A phenylalanine on a loop of myotubularin related protein 7 lies at the centre of the site addressed here, with a nanobody's side chains gathered around its ring. All structures are predictions, and every verdict on binding is computed from them rather than measured.

Target sequence: MEHIRTPKVENVRLVDRVSPKKAALGTLYLTATHVIFVENSPDTRKETWILHSQISTIEKQATTATGCPLLIRCKNFQIIQLIIPQERDCHDVYISLIRLARPGS

Starting nanobody: QVQLQESGGGLVQPGGSLRLSCAASGSVSSIGAMGWYRQAPGKQRELVAAIYLGDFTNYADSVKGRFTISRDNAKNTVYLQMNSLKPEDTAVYYCTAKNMYTLELYWGQGTQVTVSS

This is the structural model for those sequences.
Amino acid sequence: MEHIRTPKVENVRLVDRVSPKKAALGTLYLTATHVIFVENSPDTRKETWILHSQISTIEKQATTATGCPLLIRCKNFQIIQLIIPQERDCHDVYISLIRLARPGS
Amino acid sequence: QVQLQESGGGLVQPGGSLRLSCAASGSVSSIGAMGWYRQAPGKQRELVAAIYLGDFTNYADSVKGRFTISRDNAKNTVYLQMNSLKPEDTAVYYCTAKNMYTLELYWGQGTQVTVSS
Repeated sequence: MEHIRTPKVENVRLVDRVSPKKAALGTLYLTATHVIFVENSPDTRKETWILHSQISTIEKQATTATGCPLLIRCKNFQIIQLIIPQERDCHDVYISLIRLARPGS
Repeated sequence: QVQLQESGGGLVQPGGSLRLSCAASGSVSSIGAMGWYRQAPGKQRELVAAIYLGDFTNYADSVKGRFTISRDNAKNTVYLQMNSLKPEDTAVYYCTAKNMYTLELYWGQGTQVTVSS
């Protein structure tokens, strides 16, 4: 079983690269099977669910004034960019995703 | 509504190269991503490559380093350069485009790529 360092991160921005004009602010959850992003807006109640097994690559990009970007490429037409405010959280999420998404067992 | 016109398929020997083109027309300003899926007989369609706004790209593991997707925005055309082709690349290649607002997928009619000696 892989070890999750940070199961919940608040104030994350999600950008779907198919629709990059619609950045969303929400909370990121890491589970044993999924990355889950829940938008803060109660009106939309949008959730984004990504199976770890559907992730092809994870790239930690250089931290900017808006935060630390993680770029997640999936085995389908999905590229998700998570912008995490704190570098420490970004690192912990990145390490967790590398362990959870990589085929090792 | 978007129309996709593919070209560039054909028969090629193993190790050879082909370049696929896909021109989009119609409501092209609504397109968030373009790319190719492929389907070999008896198999499910699989993503080959896609290019997004801001020139982000995505590739299937099986084609990384051999295939390159690119775009000419002035022509609303994407290209797939396929190098070091293998018999397992044989398939019908479908141009696809995804609407950035509705997330609707548009499909071309497909072009056959056959890699055989």

Residues are numbered sequentially along each chain, without an antibody numbering scheme. That phenylalanine is the target's F77, and it meets the binder's A33, Y37, L47, A50, Y52, T96 and L105. Nearby are the target's R17 to P20 loop and its strand residues L71, R73 and I79. Each mutant is compared with the parent sequence, the best design up to that point.

## Mutant 1

Problem: What does changing L to E at position 103, in CDR3, do?

Solution: It is predicted to be advantageous, and this mutant becomes the parent sequence. The leucine only grazes the target's V18 and S19, so there is little packing to lose. The glutamate, however, sits near the target's D16, a like charge, and the contacts do not explain the gain.

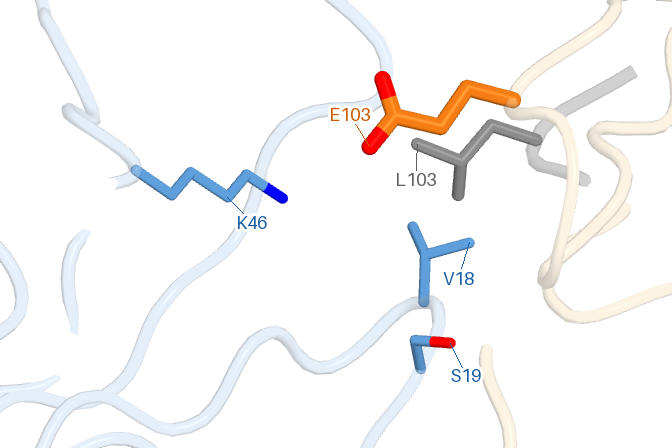
L to E at position 103 near the target's V18, S19 and K46, with the old side chain gray, the new one orange and target residues blue. Dashes in these pictures mark polar contacts in a single prediction; the description keeps to bonds found in a majority of the models.

## Mutant 2

Problem: How does Y to N at position 52, in CDR2, fare?

Solution: The change is predicted to be severely damaging, leaving no reliable binding pose. Y52 lies against the target's R17, V18, F77 and I79 and hydrogen bonds to the F77 backbone. Asparagine can form hydrogen bonds but probably lacks the reach and surface for this job.

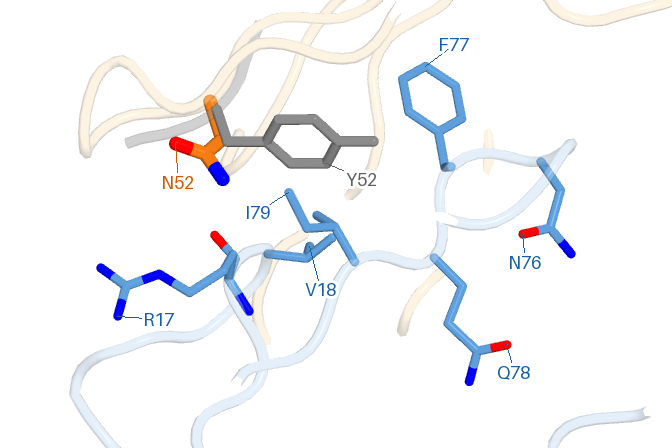
Y to N at position 52, laid onto the parent's pose, with the target's R17, V18, F77 and I79.

## Mutant 3

Problem: Does K to R at position 98, in CDR3, matter?

Solution: Although the charge is unchanged, it is predicted to be very damaging. Both residues pack against the target's V18 and F77, so the contacts offer no explanation. Arginine's broad tip may fit less well beside these nonpolar groups.

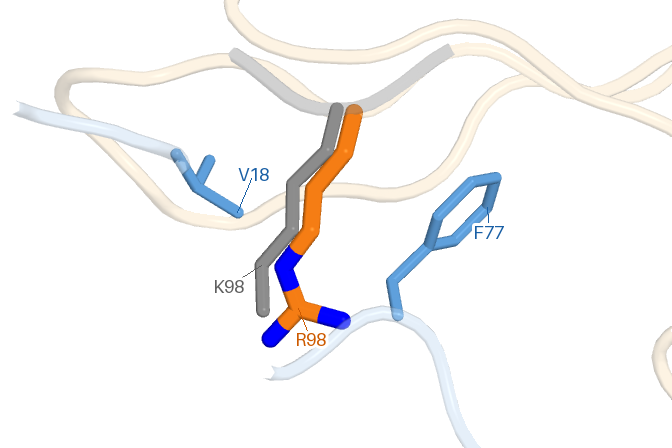
K to R at position 98 with the target's V18 and F77.

## Mutant 4

Problem: What follows from F to L at position 56, in CDR2?

Solution: This change is predicted to be advantageous and joins E103 in the parent sequence. Leucine keeps phenylalanine's contacts with the target's R17, L71 and I79. Meanwhile the binder's A33 gains contact with V18, and its L47 with F77, suggesting that the smaller hydrophobic group lets the nanobody settle more snugly.

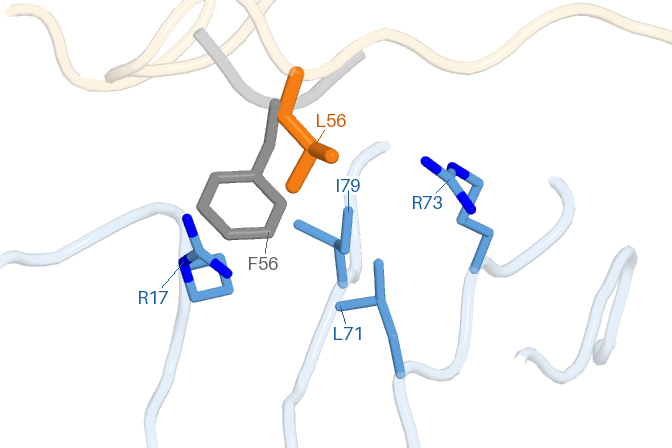
F to L at position 56 with the target's R17, L71, R73 and I79.

## Mutant 5

Problem: What is the effect of G to R at position 32, in CDR1?

Solution: The prediction is that it is highly damaging. Arginine, like glycine, merely brushes the target's V18. The binder's Y37 gains a hydrogen bond to the F77 backbone, but its M100 stops packing against the target's S19 and its E103 moves away from D16. The added bulk may displace CDR3.

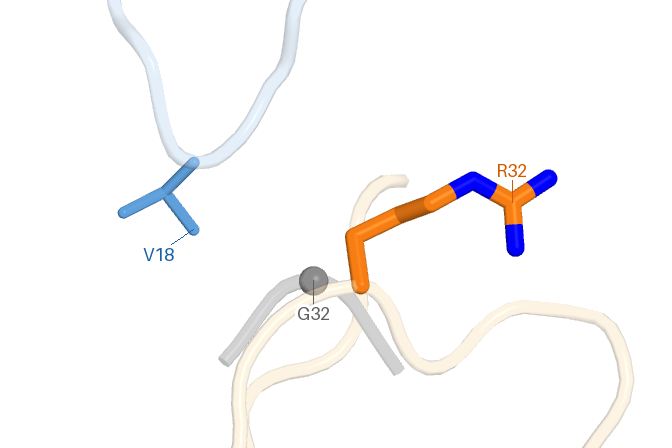
G to R at position 32 with the target's V18.

## Mutant 6

Problem: How does the interface respond to A to V at position 33, in CDR1?

Solution: Valine is predicted to be tolerated, with no real gain, so the parent keeps alanine. Both touch the target's V18 and F77. There seems to be room for a slightly larger nonpolar group, but no reward for it.

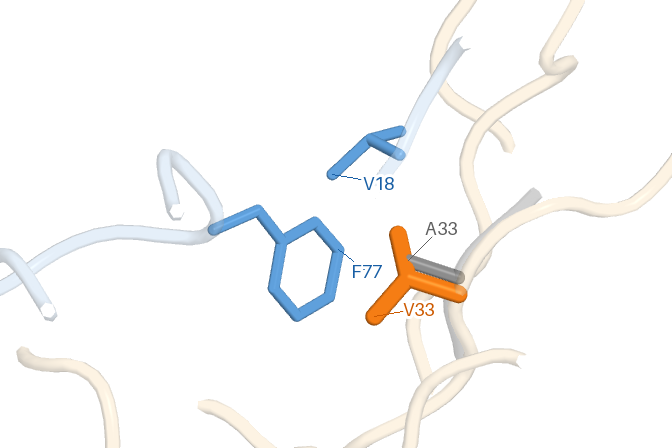
A to V at position 33 with the target's V18 and F77.

## Mutant 7

Problem: What about G to F at position 35, at the end of CDR1?

Solution: No dependable pose emerges, and the change is predicted to be severely damaging. G35 sits just within reach of the target's F77. Its lack of a side chain probably leaves space for that ring, which a second ring would occupy.

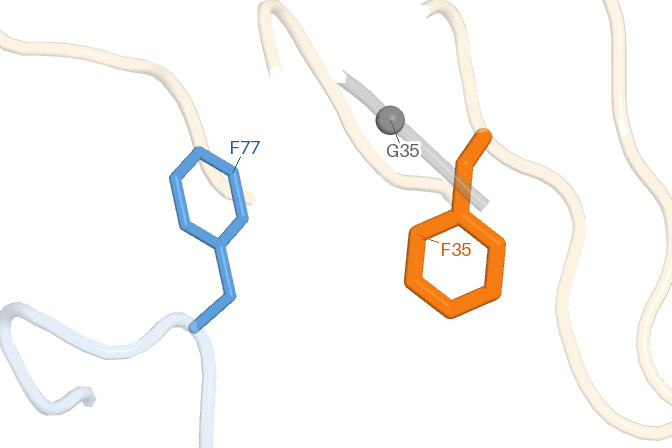
G to F at position 35 with the target's F77.

## Mutant 8

Problem: What happens with Y to R at position 52?

Solution: Arginine is predicted to be very damaging, and the complex cannot be modelled with confidence. It has ample length and can donate hydrogen bonds, but a flexible, charged chain is probably a poor substitute for tyrosine's ring against the target's V18, F77 and I79.

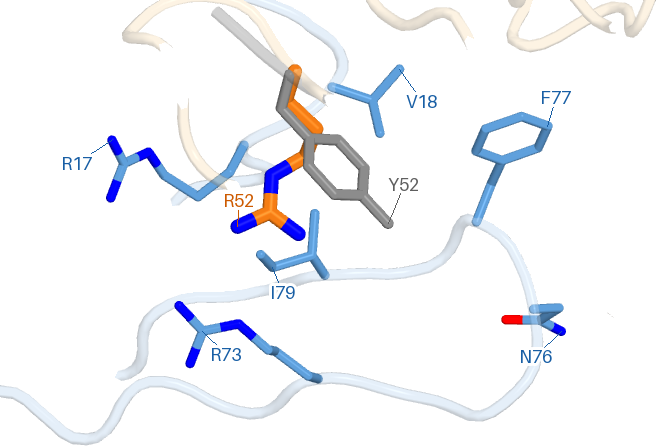
Y to R at position 52, laid onto the parent's pose, with the target's R17, V18, R73, F77 and I79.

## Mutant 9

Problem: Does T to F at position 57, in CDR2, make a difference?

Solution: It is predicted to be tolerated, and the parent sequence stands. Either residue hydrogen bonds to the target's R73 through its own backbone, which likely explains why the side chain matters little. The neighbouring L56 loses contact with the target's L71 at no evident cost.

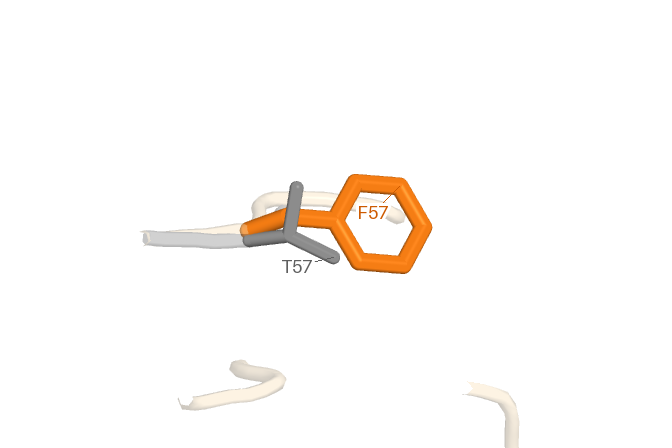
T to F at position 57, with no target residue close enough to be drawn.

## Mutant 10

Problem: Where does L to A at position 56 lead?

Solution: Alanine is predicted to be heavily damaging and gives no trustworthy pose. A lone methyl group presumably cannot span the target's R17, L71 and I79 as leucine does, leaving this patch uncovered.

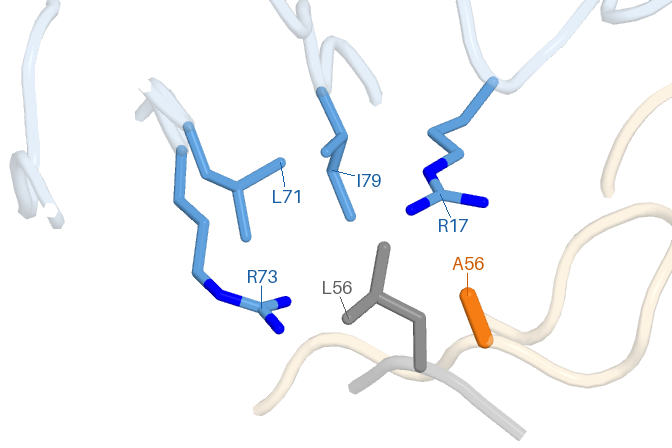
L to A at position 56 with the target's R17, L71, R73 and I79.

## Mutant 11

Problem: How does N to G at position 58, in CDR2, turn out?

Solution: The mutant has no convincing pose, and the change is predicted to be severely damaging. N58 rests against the target's R73 and hydrogen bonds to the backbone of C74. Glycine has no side chain for either role and may also loosen the binder's backbone.

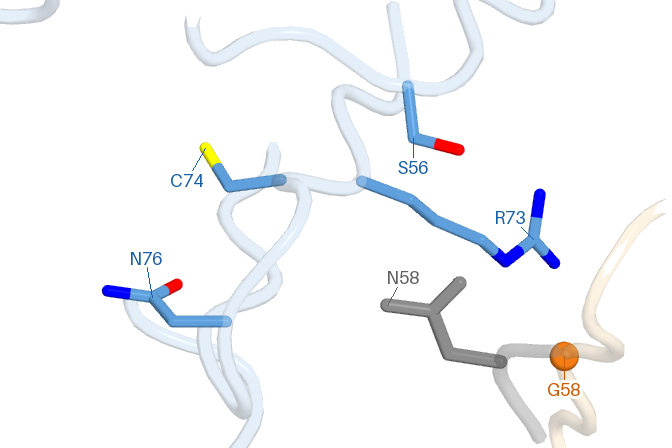
N to G at position 58 with the target's S56, R73, C74 and N76.

## Mutant 12

Problem: What comes of L to V at position 56?

Solution: Valine is predicted to be strongly damaging. It only skims the target's R17, L71, R73 and I79. The binder's Y52 picks up R17, but its A33 loses V18. Reach appears to be the issue: valine and alanine fall short, phenylalanine serves, and leucine fits best.

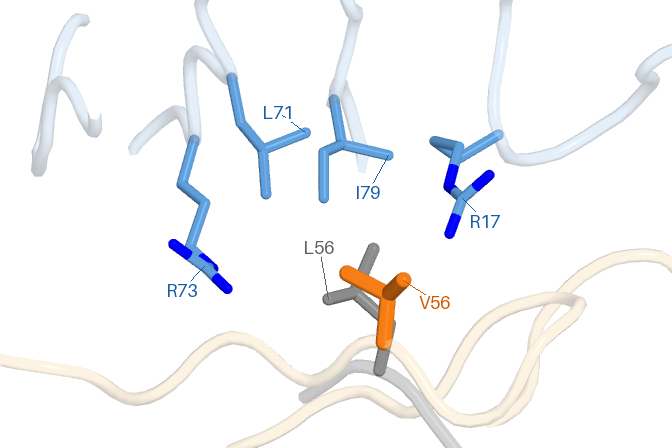
L to V at position 56 with the target's R17, L71, R73 and I79.

## Mutant 13

Problem: What results from N to D at position 58?

Solution: Aspartate is predicted to be very damaging, with no reliable pose. It matches asparagine's shape and might seem to suit the target's positive R73. However, it lacks the amide's hydrogen bond donor, which the bond to the C74 backbone probably requires.

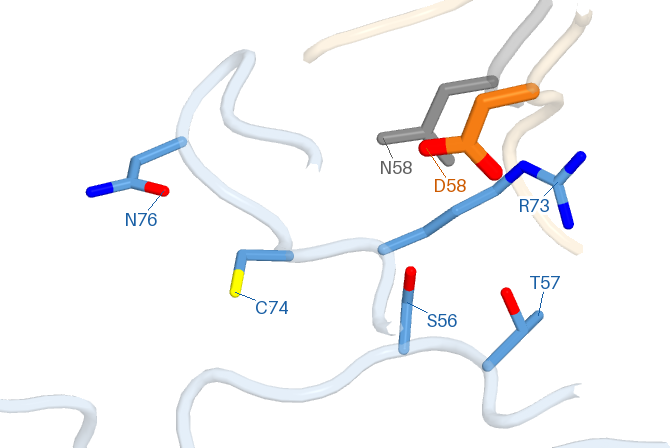
N to D at position 58 with the target's S56, T57, R73, C74 and N76.

## Mutant 14

Problem: How is T to F at position 96, in CDR3, received?

Solution: This is predicted to be highly damaging, and the pose becomes uncertain. The compact T96 already packs against the target's F77. As at position 35, an added ring probably crowds the space that F77 needs.

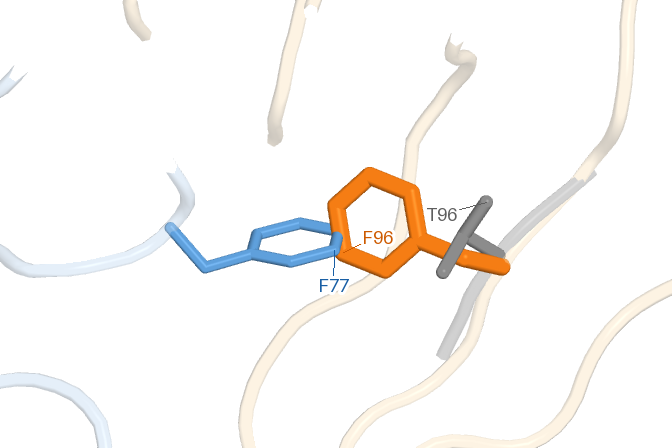
T to F at position 96, laid onto the parent's pose, with the target's F77.

## Mutant 15

Problem: What does M to Y at position 100, in CDR3, bring?

Solution: Tyrosine is predicted to be damaging. It keeps methionine's backbone hydrogen bond and packing with the target's S19 and extends to P20 and K21, while the binder's L47 loses F77. The contacts give no clear cause, but touching more residues need not make a better interface.

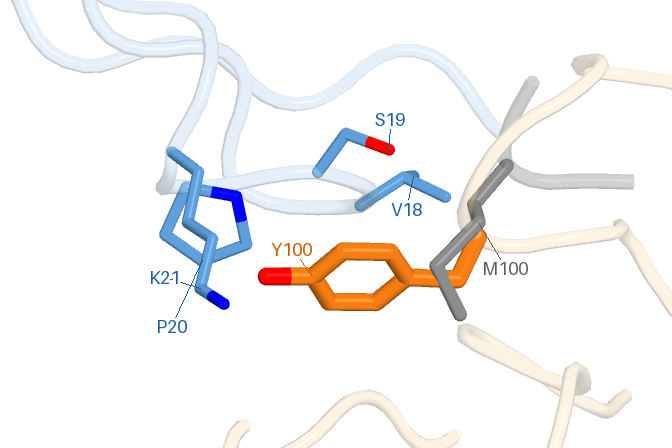
M to Y at position 100 with the target's V18, S19, P20 and K21.

## Mutant 16

Problem: How does N to L at position 58 compare?

Solution: Leucine is predicted to be severely damaging, yielding no credible pose. It is close to asparagine in size, but its side chain cannot hydrogen bond to the target's C74. Together with glycine and aspartate, it points to a need for the amide itself.

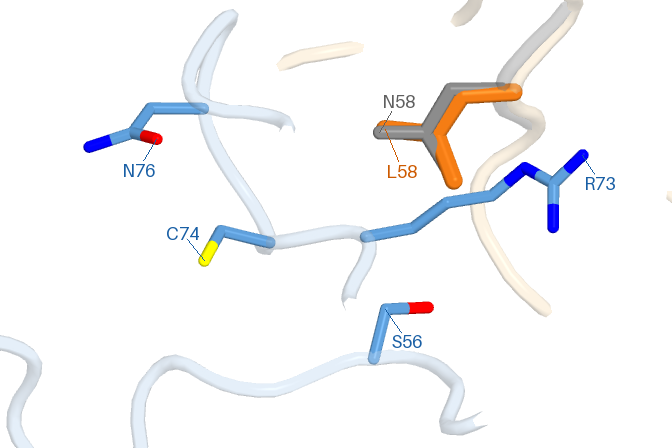
N to L at position 58, laid onto the parent's pose, with the target's S56, R73, C74 and N76.

## Mutant 17

Problem: What is the outcome of Y to I at position 52?

Solution: The change is predicted to be very damaging, and no secure pose is found. Isoleucine is nonpolar, like the target's V18, F77 and I79, but has neither a flat ring nor a hydroxyl for the F77 backbone. All three replacements suggest that tyrosine's combination of features matters.

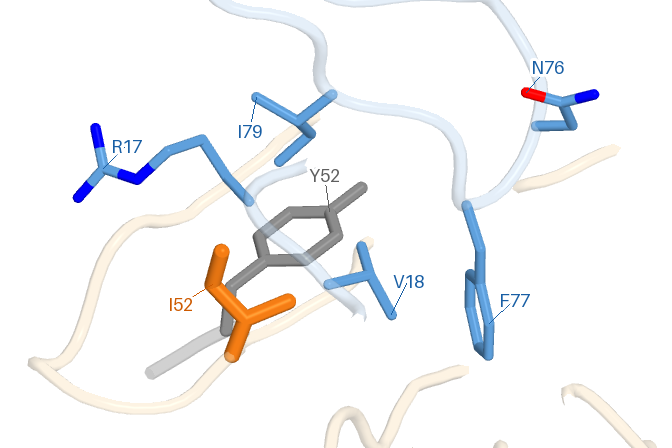
Y to I at position 52 with the target's R17, V18, N76, F77 and I79.

## Mutant 18

Problem: What does M to E at position 100 do?

Solution: Glutamate is predicted to be tolerated and is not carried forward. It preserves the backbone hydrogen bond and packing with the target's S19 and adds V18. The binder's L47 again loses F77, so that loss alone is unlikely to explain tyrosine's result. This position may prefer a flexible chain to a ring.

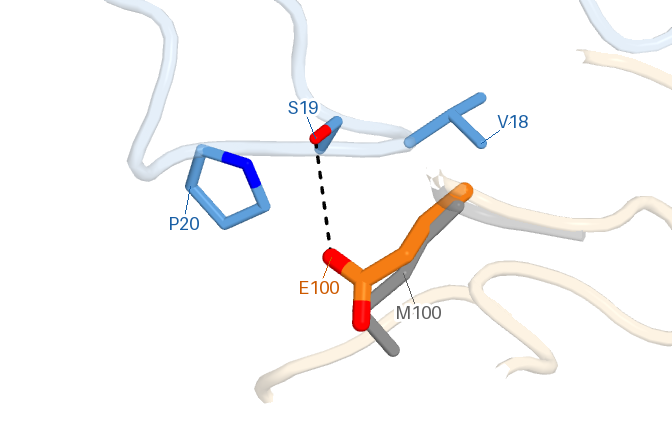
M to E at position 100 with the target's V18, S19 and P20.

## The resulting design

The best design is mutant 4, which combines L to E at position 103 with F to L at position 56. It is predicted to bind far better than the starting nanobody, with moderate confidence in the modelled interface.

Final sequence: QVQLQESGGGLVQPGGSLRLSCAASGSVSSIGAMGWYRQAPGKQRELVAAIYLGDLTNYADSVKGRFTISRDNAKNTVYLQMNSLKPEDTAVYYCTAKNMYTEELYWGQGTQVTVSS

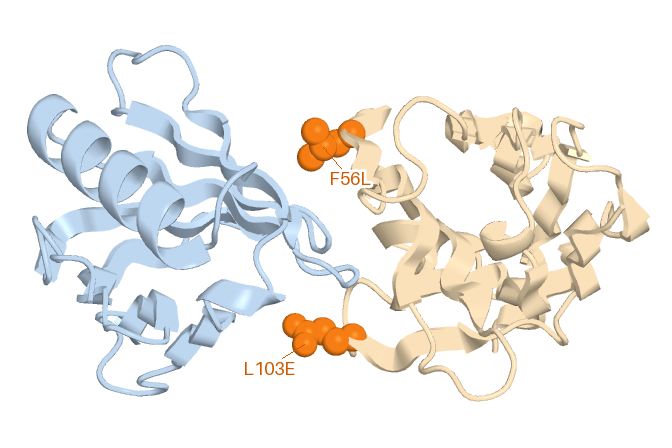
The whole final complex, with the target pale blue, the binder pale orange and the side chains that differ from the start as orange spheres.

## What the target wants

The predictions favor a pocket for the target's F77, lined by the binder's Y37, L47, A50 and L105, with small residues at 33, 35 and 96. CDR2 appears to carry much of the interface: tyrosine at 52 for packing and a hydrogen bond to F77, leucine at 56 to cover R17, L71 and I79, and asparagine at 58 to bond to C74.

Positions 57 and 100 hydrogen bond through their backbones and allow more variety, and glutamate is favored over leucine at 103 for reasons that remain unclear. The predictions argue against rings at 35, 96 and 100, arginine at 32 or 98, short side chains at 56, and giving up Y52 or N58.